The target is a Sel1 repeat protein from Pseudomonadota.

Target sequence: MEAGRFEEAMEVFRPLARSGNADAEELIGVLYALGLGVERDPERAFDWYLRSSMKGHPGAQSGLGWYYETGLGLPAPDPVRAYLWYALSAIGGDEDALDSLEHITPRLSAEERARAEVLVDDYRVWMYPFR

Starting nanobody, numbered sequentially along the chain: EVQLVESGGGVVQPGGSLRLSCAASGFPVSLNILYWYRQAAGIERELIAAIIGPSRTYYVDSVKGRFTISRDNSENTMYLQMNSLRAEDTGLYYCATDEDNNIKVIDLYWGQGTLVTVSS

This is the structural model for those sequences.
């Protein structure tokens, strides 16, 4: 495991991420999450996962939901937004996100669940317009 | 109060398999990044596998296709399935997890390690 291999990976991912490639953005998030070739940095990992998730990347959306669930890289957990991103991930076809939704659902109050469902409806209209 | 206890190490012939376990307490395994590190004699610990969130995994190239990281949330346990073992896989295997989930995570909690010896 050598820094040069991750530097080479970053050289591939950086131009792709600059052009808006959501796969590259998620992978940069992984490098920061694990400290591969960079210092571990949960806040930057969260930021990269968010960039990828906003482009409709279901794997990144599942990871983003988990960051909201745990509060890693954030001041505190946010179960409403965890629910939101897990739900969007599932709509986008990530099968593991269904299990994550079942896990997080009992953590929400009735009011929080209603708010989360409004957010899901709002986001899915523009993010997944044919679903 | 975070504790990680590895088990399942042993002596195995090349080409054999072992399954390592990491029993966790003090936190749910579903809510942390989970790692396996390996330390061969005279070498620094190296990250060999990790789980991030629900399904994202990482493997170092030397173990890809041979090792599988997984977890069982109901038993609060992480696993490393090691197949097609080679002599160079000999070492002390540690599980680890993040110490602090605030804005900056610098340190890890470590288990005590479990020894894997691959020899003919």
């Amino acid at each position: 495991m050598e820094a040069g291999r991750f530097e080479e990976a970053m050289e591939v991912f950086r131009p792709l991420a600059r052009s808006g490639n959501a796969d590259a953005e998620e992978l940069i998030g992984v490098l920061y999450a694990l400290g591969l070739g960079v210092e571990r940095d949960p806040e930057r990992a969260f930021d990269w996962y968010l960039r990828s998730s906003m482009k409709g990347h279901p794997g990144a959306q599942s990871g983003l939901g988990w960051y909201y669930e745990t509060g890693l890289g954030l001041p505190a957990p946010d179960p409403v937004r965890a629910y939101l991103w897990y739900a969007l991930s599932a709509i986008g076809g990530d099968e593991d996100a269904l299990d994550s939704l079942e896990h997080i659902t009992p953590r929400l109050s009735a009011e929080e669940r209603a708010r989360a469902e409004v957010l899901v409806d709002d986001y899915r209209v523009w993010m997944y317009p044919f679903r | 109060e975070v504790q990680l206890v590895e088990s399942g190490g042993g002596v195995v012939q090349p080409g054999g398999s072992l399954r390592l376990s990491c029993a966790a307490s003090g936190f749910p395994v579903s809510l942390n990044i989970l790692y396996w590190y390996r330390q061969a004699a005279g070498i620094e610990r190296e990250l060999i596998a990790a789980i991030i969130g629900p399904s994202r995994t990482y493997y170092v190239d030397s173990v890809k296709g041979r090792f599988t990281i997984s977890r069982d949330n109901s038993e609060n346990t992480m696993y490393l399935q090691m197949n097609s073992l080679r002599a160079e896989d000999t070492g002390l295997y540690y599980c680890a997890t993040d110490e602090d989930n605030n804005i900056k995570v610098i340190d890890l909690y470590w288990g005590q390690g479990t020894l894997v010896t691959v020899s003919s």

All structures and binding effects described here are predicted by computation, and none has been measured.

## Trial 1: S30A and I33T

The starting nanobody is the first template, the design to which substitutions are added and against which they are judged. S30A and I33T alter its CDR1, where the Ser30 backbone hydrogen-bonds to target Trp66 and Ile33 rests against target Ala33, Trp66 and Leu72. Predicted binding is greatly reduced, and no reliable complex emerges. The smaller, more polar threonine may weaken a hydrophobic contact, but the two effects cannot be separated.

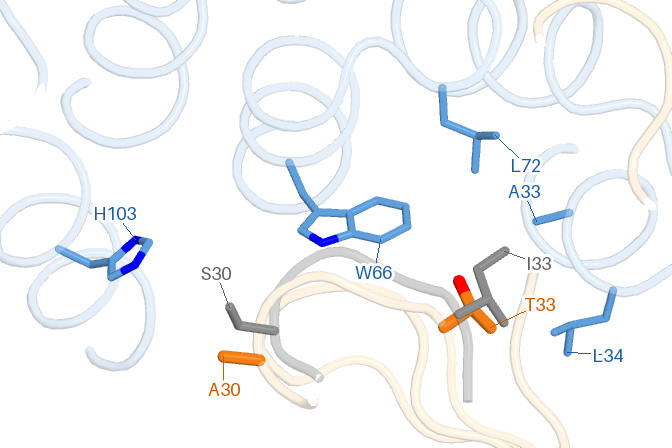
S30A and I33T near target Ala33, Leu34, Trp66 and Leu72, with old side chains gray, new ones orange and target residues blue. Only one of the repeated predictions is pictured each time, with dashes for its possible hydrogen bonds; the description keeps to bonds found in a majority of the models.

## Trial 2: N101M

In CDR3, N101M replaces an asparagine that touches target Leu72 and hydrogen-bonds to the backbone of target Thr70. The substitution is predicted to be highly advantageous, and this variant becomes the template. Met101 gives up the hydrogen bond but lies against both Trp66 and Leu72 of the target, suggesting that this patch prefers a flexible hydrophobic chain. Neighboring Asp100 and Asn102 also gain contacts, while Ile33, Tyr35 and Ile52 of the binder lose some packing.

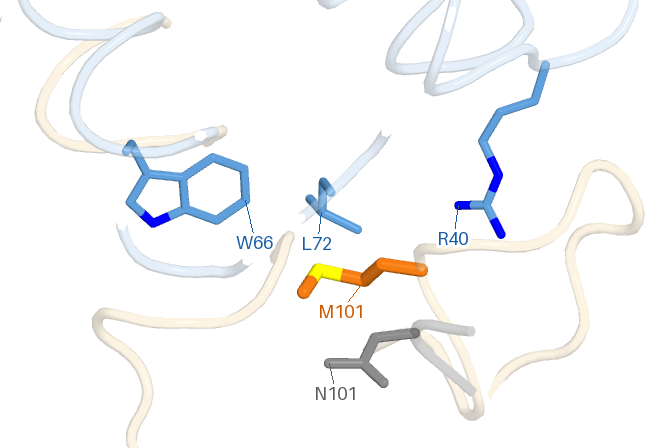
N101M beside target Arg40, Trp66 and Leu72, with the earlier binder superimposed on the new pose.

## Trial 3: I33L

Binder Ile33, now in contact with target Leu34 and Trp66, is exchanged for its isomer in I33L. This is predicted to be very damaging, and the nanobody cannot be placed with confidence. Since size and hydrophobicity hardly change, the site probably depends on isoleucine's branching pattern.

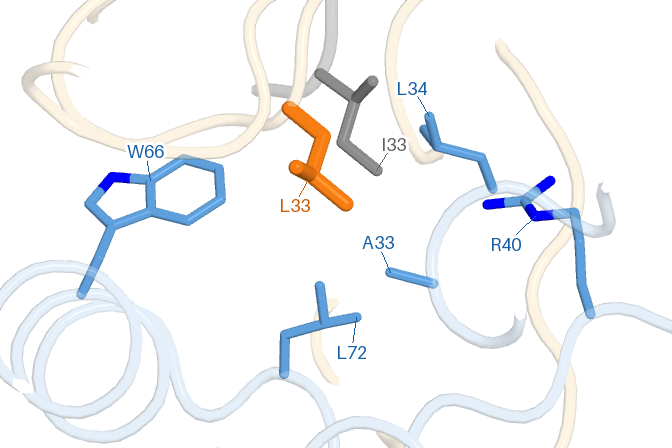
I33L among target Ala33, Leu34, Trp66 and Leu72.

## Trial 4: L31S and I52A

L31S shortens a CDR1 residue touching target Glu69 and Thr70, while I52A trims a CDR2 residue touching target Ala33, Leu34 and Trp66. Predicted binding falls sharply, leaving no trustworthy pose. Lost nonpolar surface is a plausible cause, at either position or both.

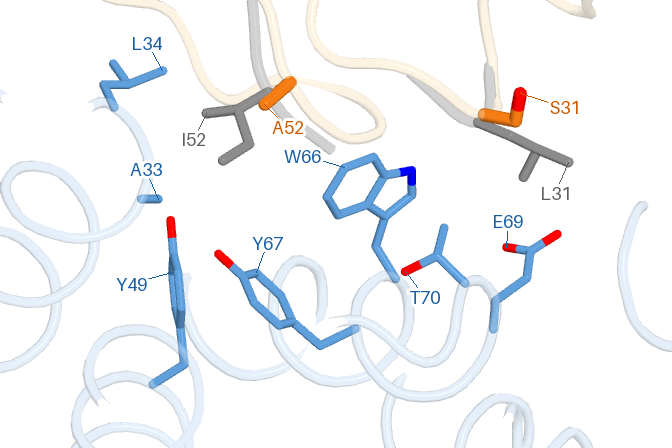
L31S and I52A overlaid on the template's pose, near target Ala33, Leu34, Trp66, Glu69 and Thr70.

## Trial 5: E99K and I103S

E99K and I103S both lie in CDR3, where Glu99 has no lasting target contact and the Ile103 backbone hydrogen-bonds to target Arg40. Predicted binding is improved, and both substitutions enter the template. Lys99 likewise finds no steady partner, and Ser103 keeps the backbone bond, so local contacts do not explain the gain. Among shifts elsewhere, binder Tyr35 and Ser55 pick up hydrogen bonds to target Arg40 and Asp96, respectively.

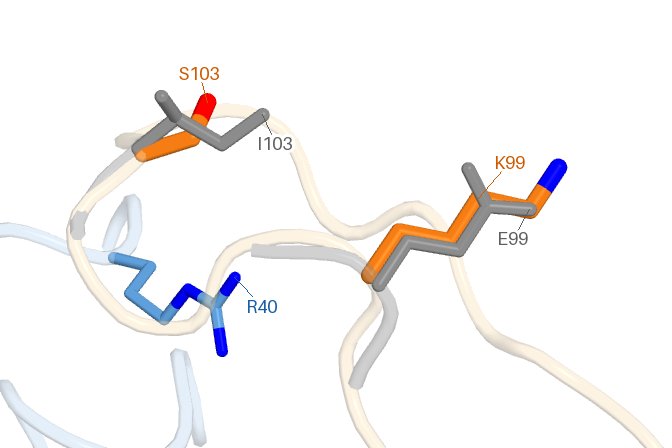
E99K and I103S, shown with target Arg40.

## Trial 6: M101W

M101W enlarges the binder methionine that sits against target Trp66, Thr70 and Leu72. The change is predicted to be very harmful. Trp101 still reaches target Thr70 and Leu72 but loses Trp66, perhaps because a rigid ring cannot follow the surface as methionine does.

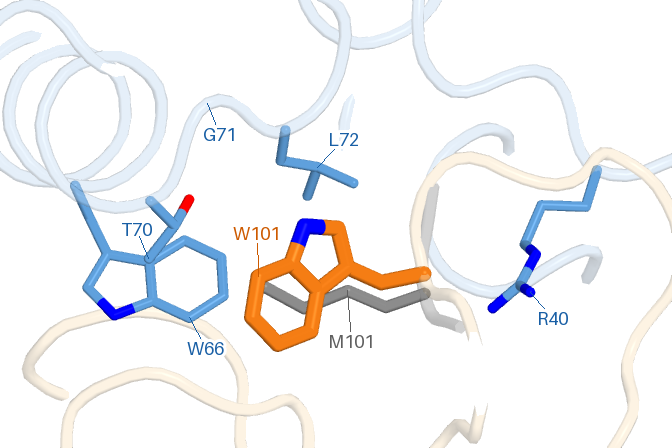
M101W near target Trp66, Thr70 and Leu72.

## Trial 7: N32Y

N32Y puts an aromatic ring at a CDR1 position that only grazes target Trp66. Predicted binding is essentially unchanged, and the template keeps Asn32. Tyr32 is just as peripheral, which may explain the tolerance. Backbone hydrogen bonds from binder Asp100, Ser103 and Val105 to target Arg40 disappear without evident net cost.

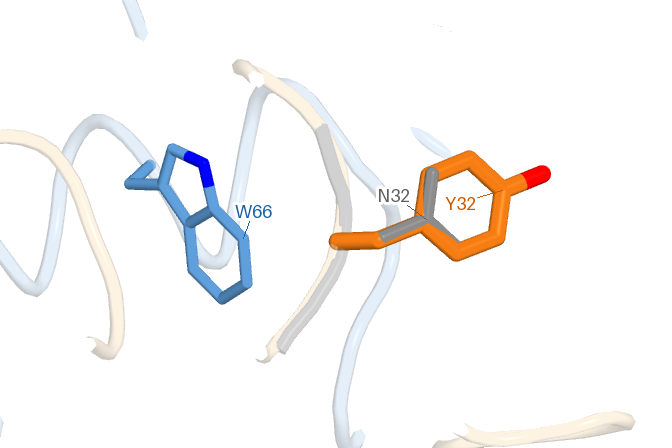
N32Y beside target Trp66.

## Trial 8: N102L

Binder Asn102 hydrogen-bonds to the backbone of target Gly71 and Gly73 and leans on target Leu72. N102L substitutes a nonpolar side chain of similar size. Predicted binding is reduced. Leu102 retains the packing but cannot make the hydrogen bonds, the likely source of the penalty. Binder Met101 also loses touch with target Leu72.

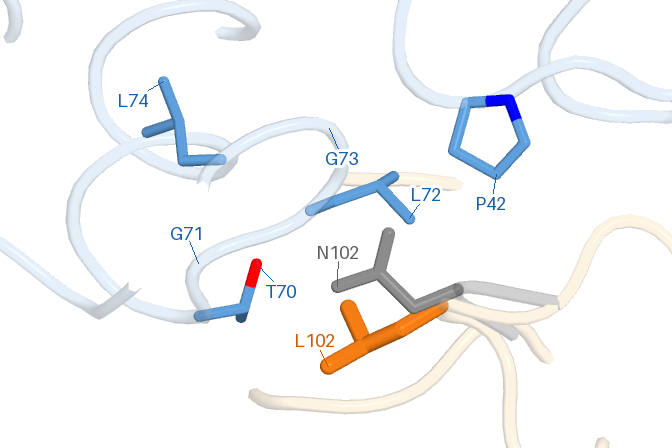
N102L at the target loop containing Gly71, Leu72 and Gly73.

## Trial 9: S103V and K104W

S103V is paired with K104W in CDR3. Ser103 bonds through its backbone to target Arg40, and Lys104 forms a salt bridge with target Asp41. Together the substitutions are predicted to be strongly damaging. Val103 preserves the backbone bond, whereas Trp104 merely brushes target Arg40, Asp41 and Pro42. The missing charge pair is a reasonable explanation, although valine may contribute.

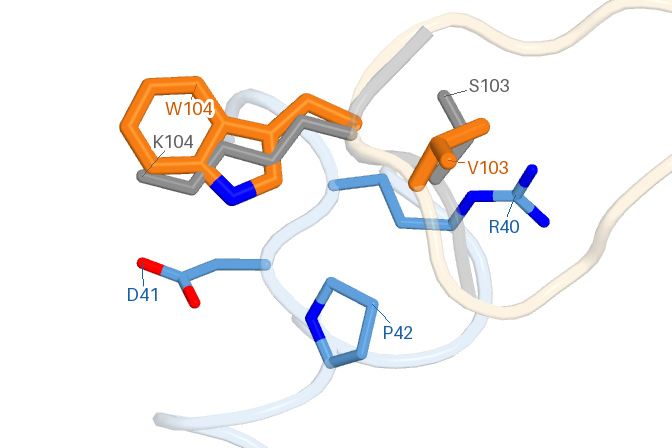
S103V and K104W near target Arg40, Asp41 and Pro42.

## Trial 10: N102Q

N102Q lengthens the binder amide that engages target Gly71, Leu72 and Gly73. It is predicted to be harmless but offers no clear gain, so Asn102 stays. Gln102 reproduces both the packing and the hydrogen bonds to the target backbone. Set beside N102L, this suggests that the amide matters more than its exact reach.

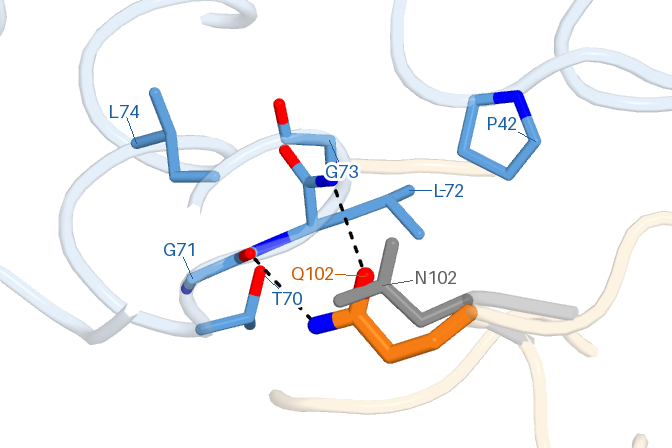
N102Q alongside target Gly71, Leu72 and Gly73.

## Trial 11: S103G

S103G removes the side chain from the binder serine whose backbone bonds to target Arg40. A large reduction in predicted binding follows. Gly103 only skims target Gly73, and both it and binder Asp100 lose their bonds to Arg40. Those bonds also vanish with the tolerated N32Y, so their loss seems insufficient as an explanation. Glycine may additionally make CDR3 too flexible.

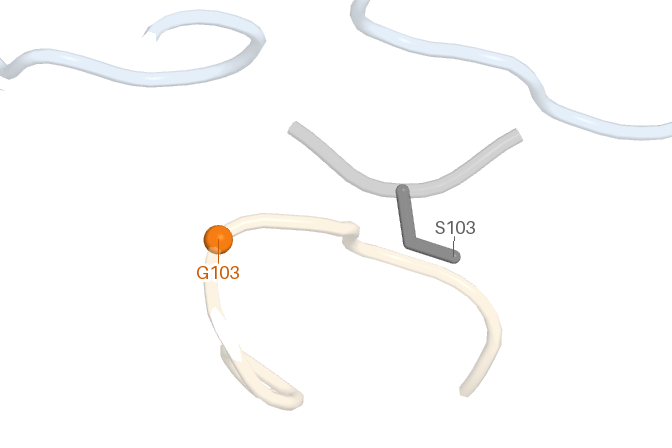
S103G, with the earlier binder superimposed on the new pose and no target residue near enough to draw.

## Trial 12: R56K and M101W

R56K changes a CDR2 residue resting on target Val30, and M101W again replaces the methionine against target Trp66, Thr70 and Leu72. Predicted binding is much reduced. Lys56 maintains its contact, while Trp101 once more misses target Trp66. Trial 6 shows that tryptophan alone could account for the result, leaving the effect of lysine unresolved.

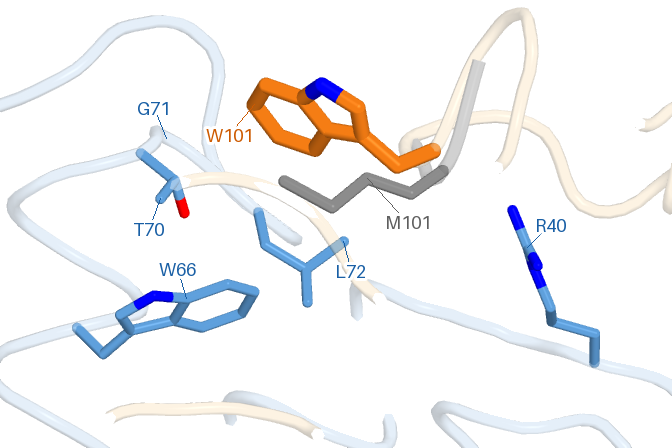
The M101W substitution of this pair, near target Trp66, Thr70 and Leu72.

## Trial 13: I33E and G53V

I33E introduces a charge where the binder meets target Leu34, and G53V adds bulk at a CDR2 glycine lightly touching target Trp66. The combination is predicted to be severely harmful, and the modelled placement becomes unreliable. A carboxylate probably suits this nonpolar site poorly, and valine could crowd the loop, but neither is tested alone.

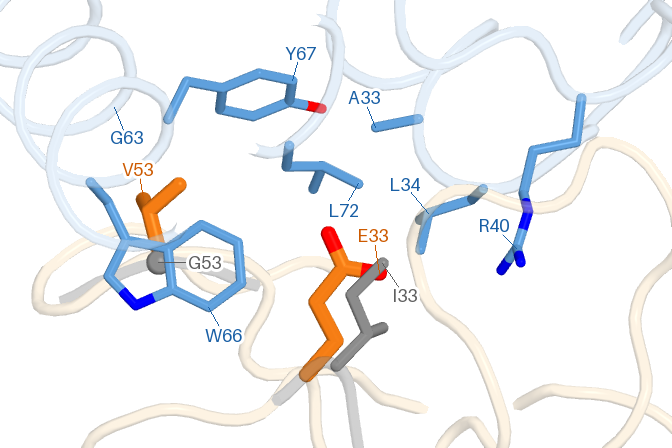
I33E and G53V among target Ala33, Leu34, Trp66 and Tyr67.

## Trial 14: Y58I and S103E

Y58I replaces a CDR2 tyrosine lying against target Phe6, Leu34 and Leu36, while S103E changes the serine bonded to target Arg40. The pair is predicted to be helpful and is carried into the template. Ile58 contacts target Phe6, Val30 and Leu34, and Glu103 keeps the backbone bond without forming a salt bridge. Binder Asp100 and Val105 lose their bonds to target Arg40. Isoleucine may fit the hydrophobic patch better, though the gain cannot be assigned to either substitution.

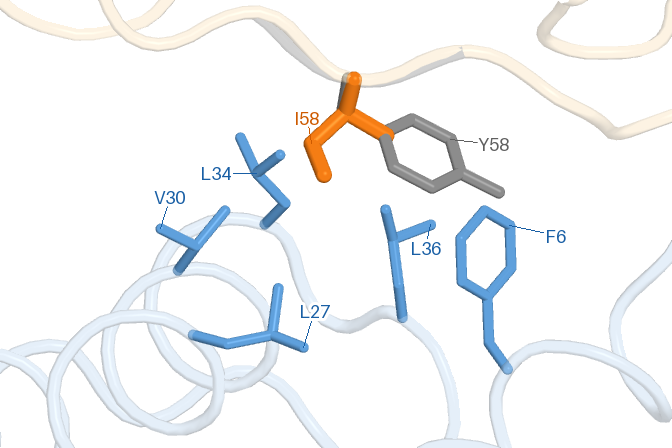
The Y58I substitution of this pair, near target Phe6, Val30, Leu34 and Leu36.

## Trial 15: S30G

S30G strips the side chain from binder Ser30, whose backbone hydrogen-bonds to target Trp66. The substitution is predicted to be tolerated, with no clear benefit, and the template is retained. Gly30 makes the same bond, consistent with an interaction that needs only the main chain.

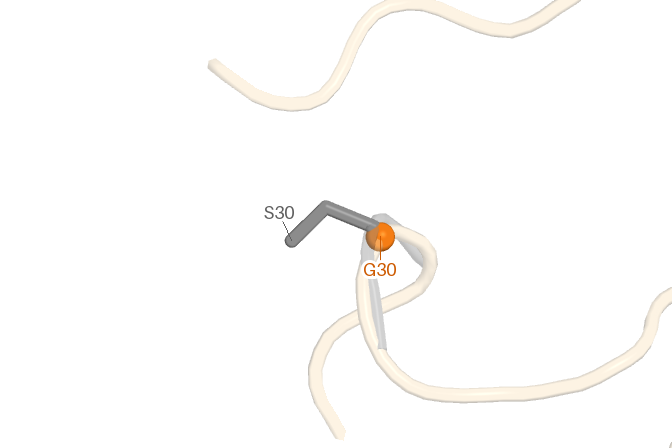
S30G, with no target residue near enough to draw.

## What the predictions favor

The best design is the trial 14 variant, which carries Y58I, E99K, N101M and I103E relative to the start and has greatly improved predicted binding.

Its sequence: EVQLVESGGGVVQPGGSLRLSCAASGFPVSLNILYWYRQAAGIERELIAAIIGPSRTIYVDSVKGRFTISRDNSENTMYLQMNSLRAEDTGLYYCATDKDMNEKVIDLYWGQGTLVTVSS

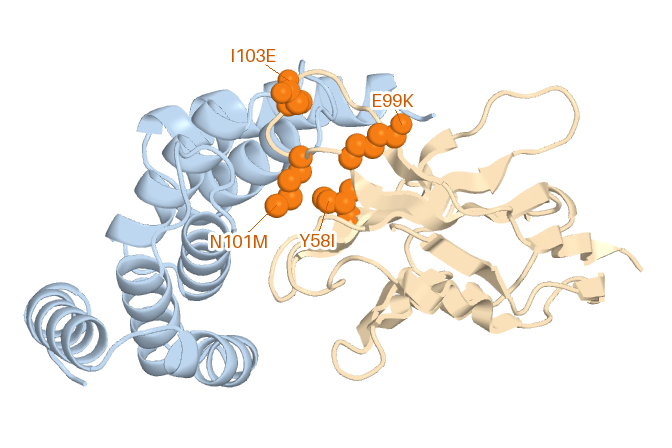
The final complex, with the target pale blue, the binder pale orange and side chains that differ from the start as orange spheres.

The predictions favor well-fitted aliphatic side chains over the target's hydrophobic surface. The clearest case is binder Met101, against target Trp66, Thr70 and Leu72. Binder Ile33 meets target Leu34, and even leucine is a poor replacement. Binder Leu31, Ile52 and Ile58 extend the packing, although the evidence for each comes from paired substitutions.

Among polar contacts, the models favor an amide at binder position 102, facing the backbone of target Gly71 and Gly73, and probably a positive charge at 104, opposite target Asp41. Binder Arg56, Asp61 and Asp98 form salt bridges with target Glu26, Arg5 and Arg40, respectively, but their individual importance is untested. Binder positions 30 and 32 allow some variation.

The binder substitutions to avoid, on these predictions, are tryptophan at 101, leucine at 33 or 102, and glycine at 103. Smaller or polar residues at 31, 33 and 52, and loss of the charge at 104, are also suspect.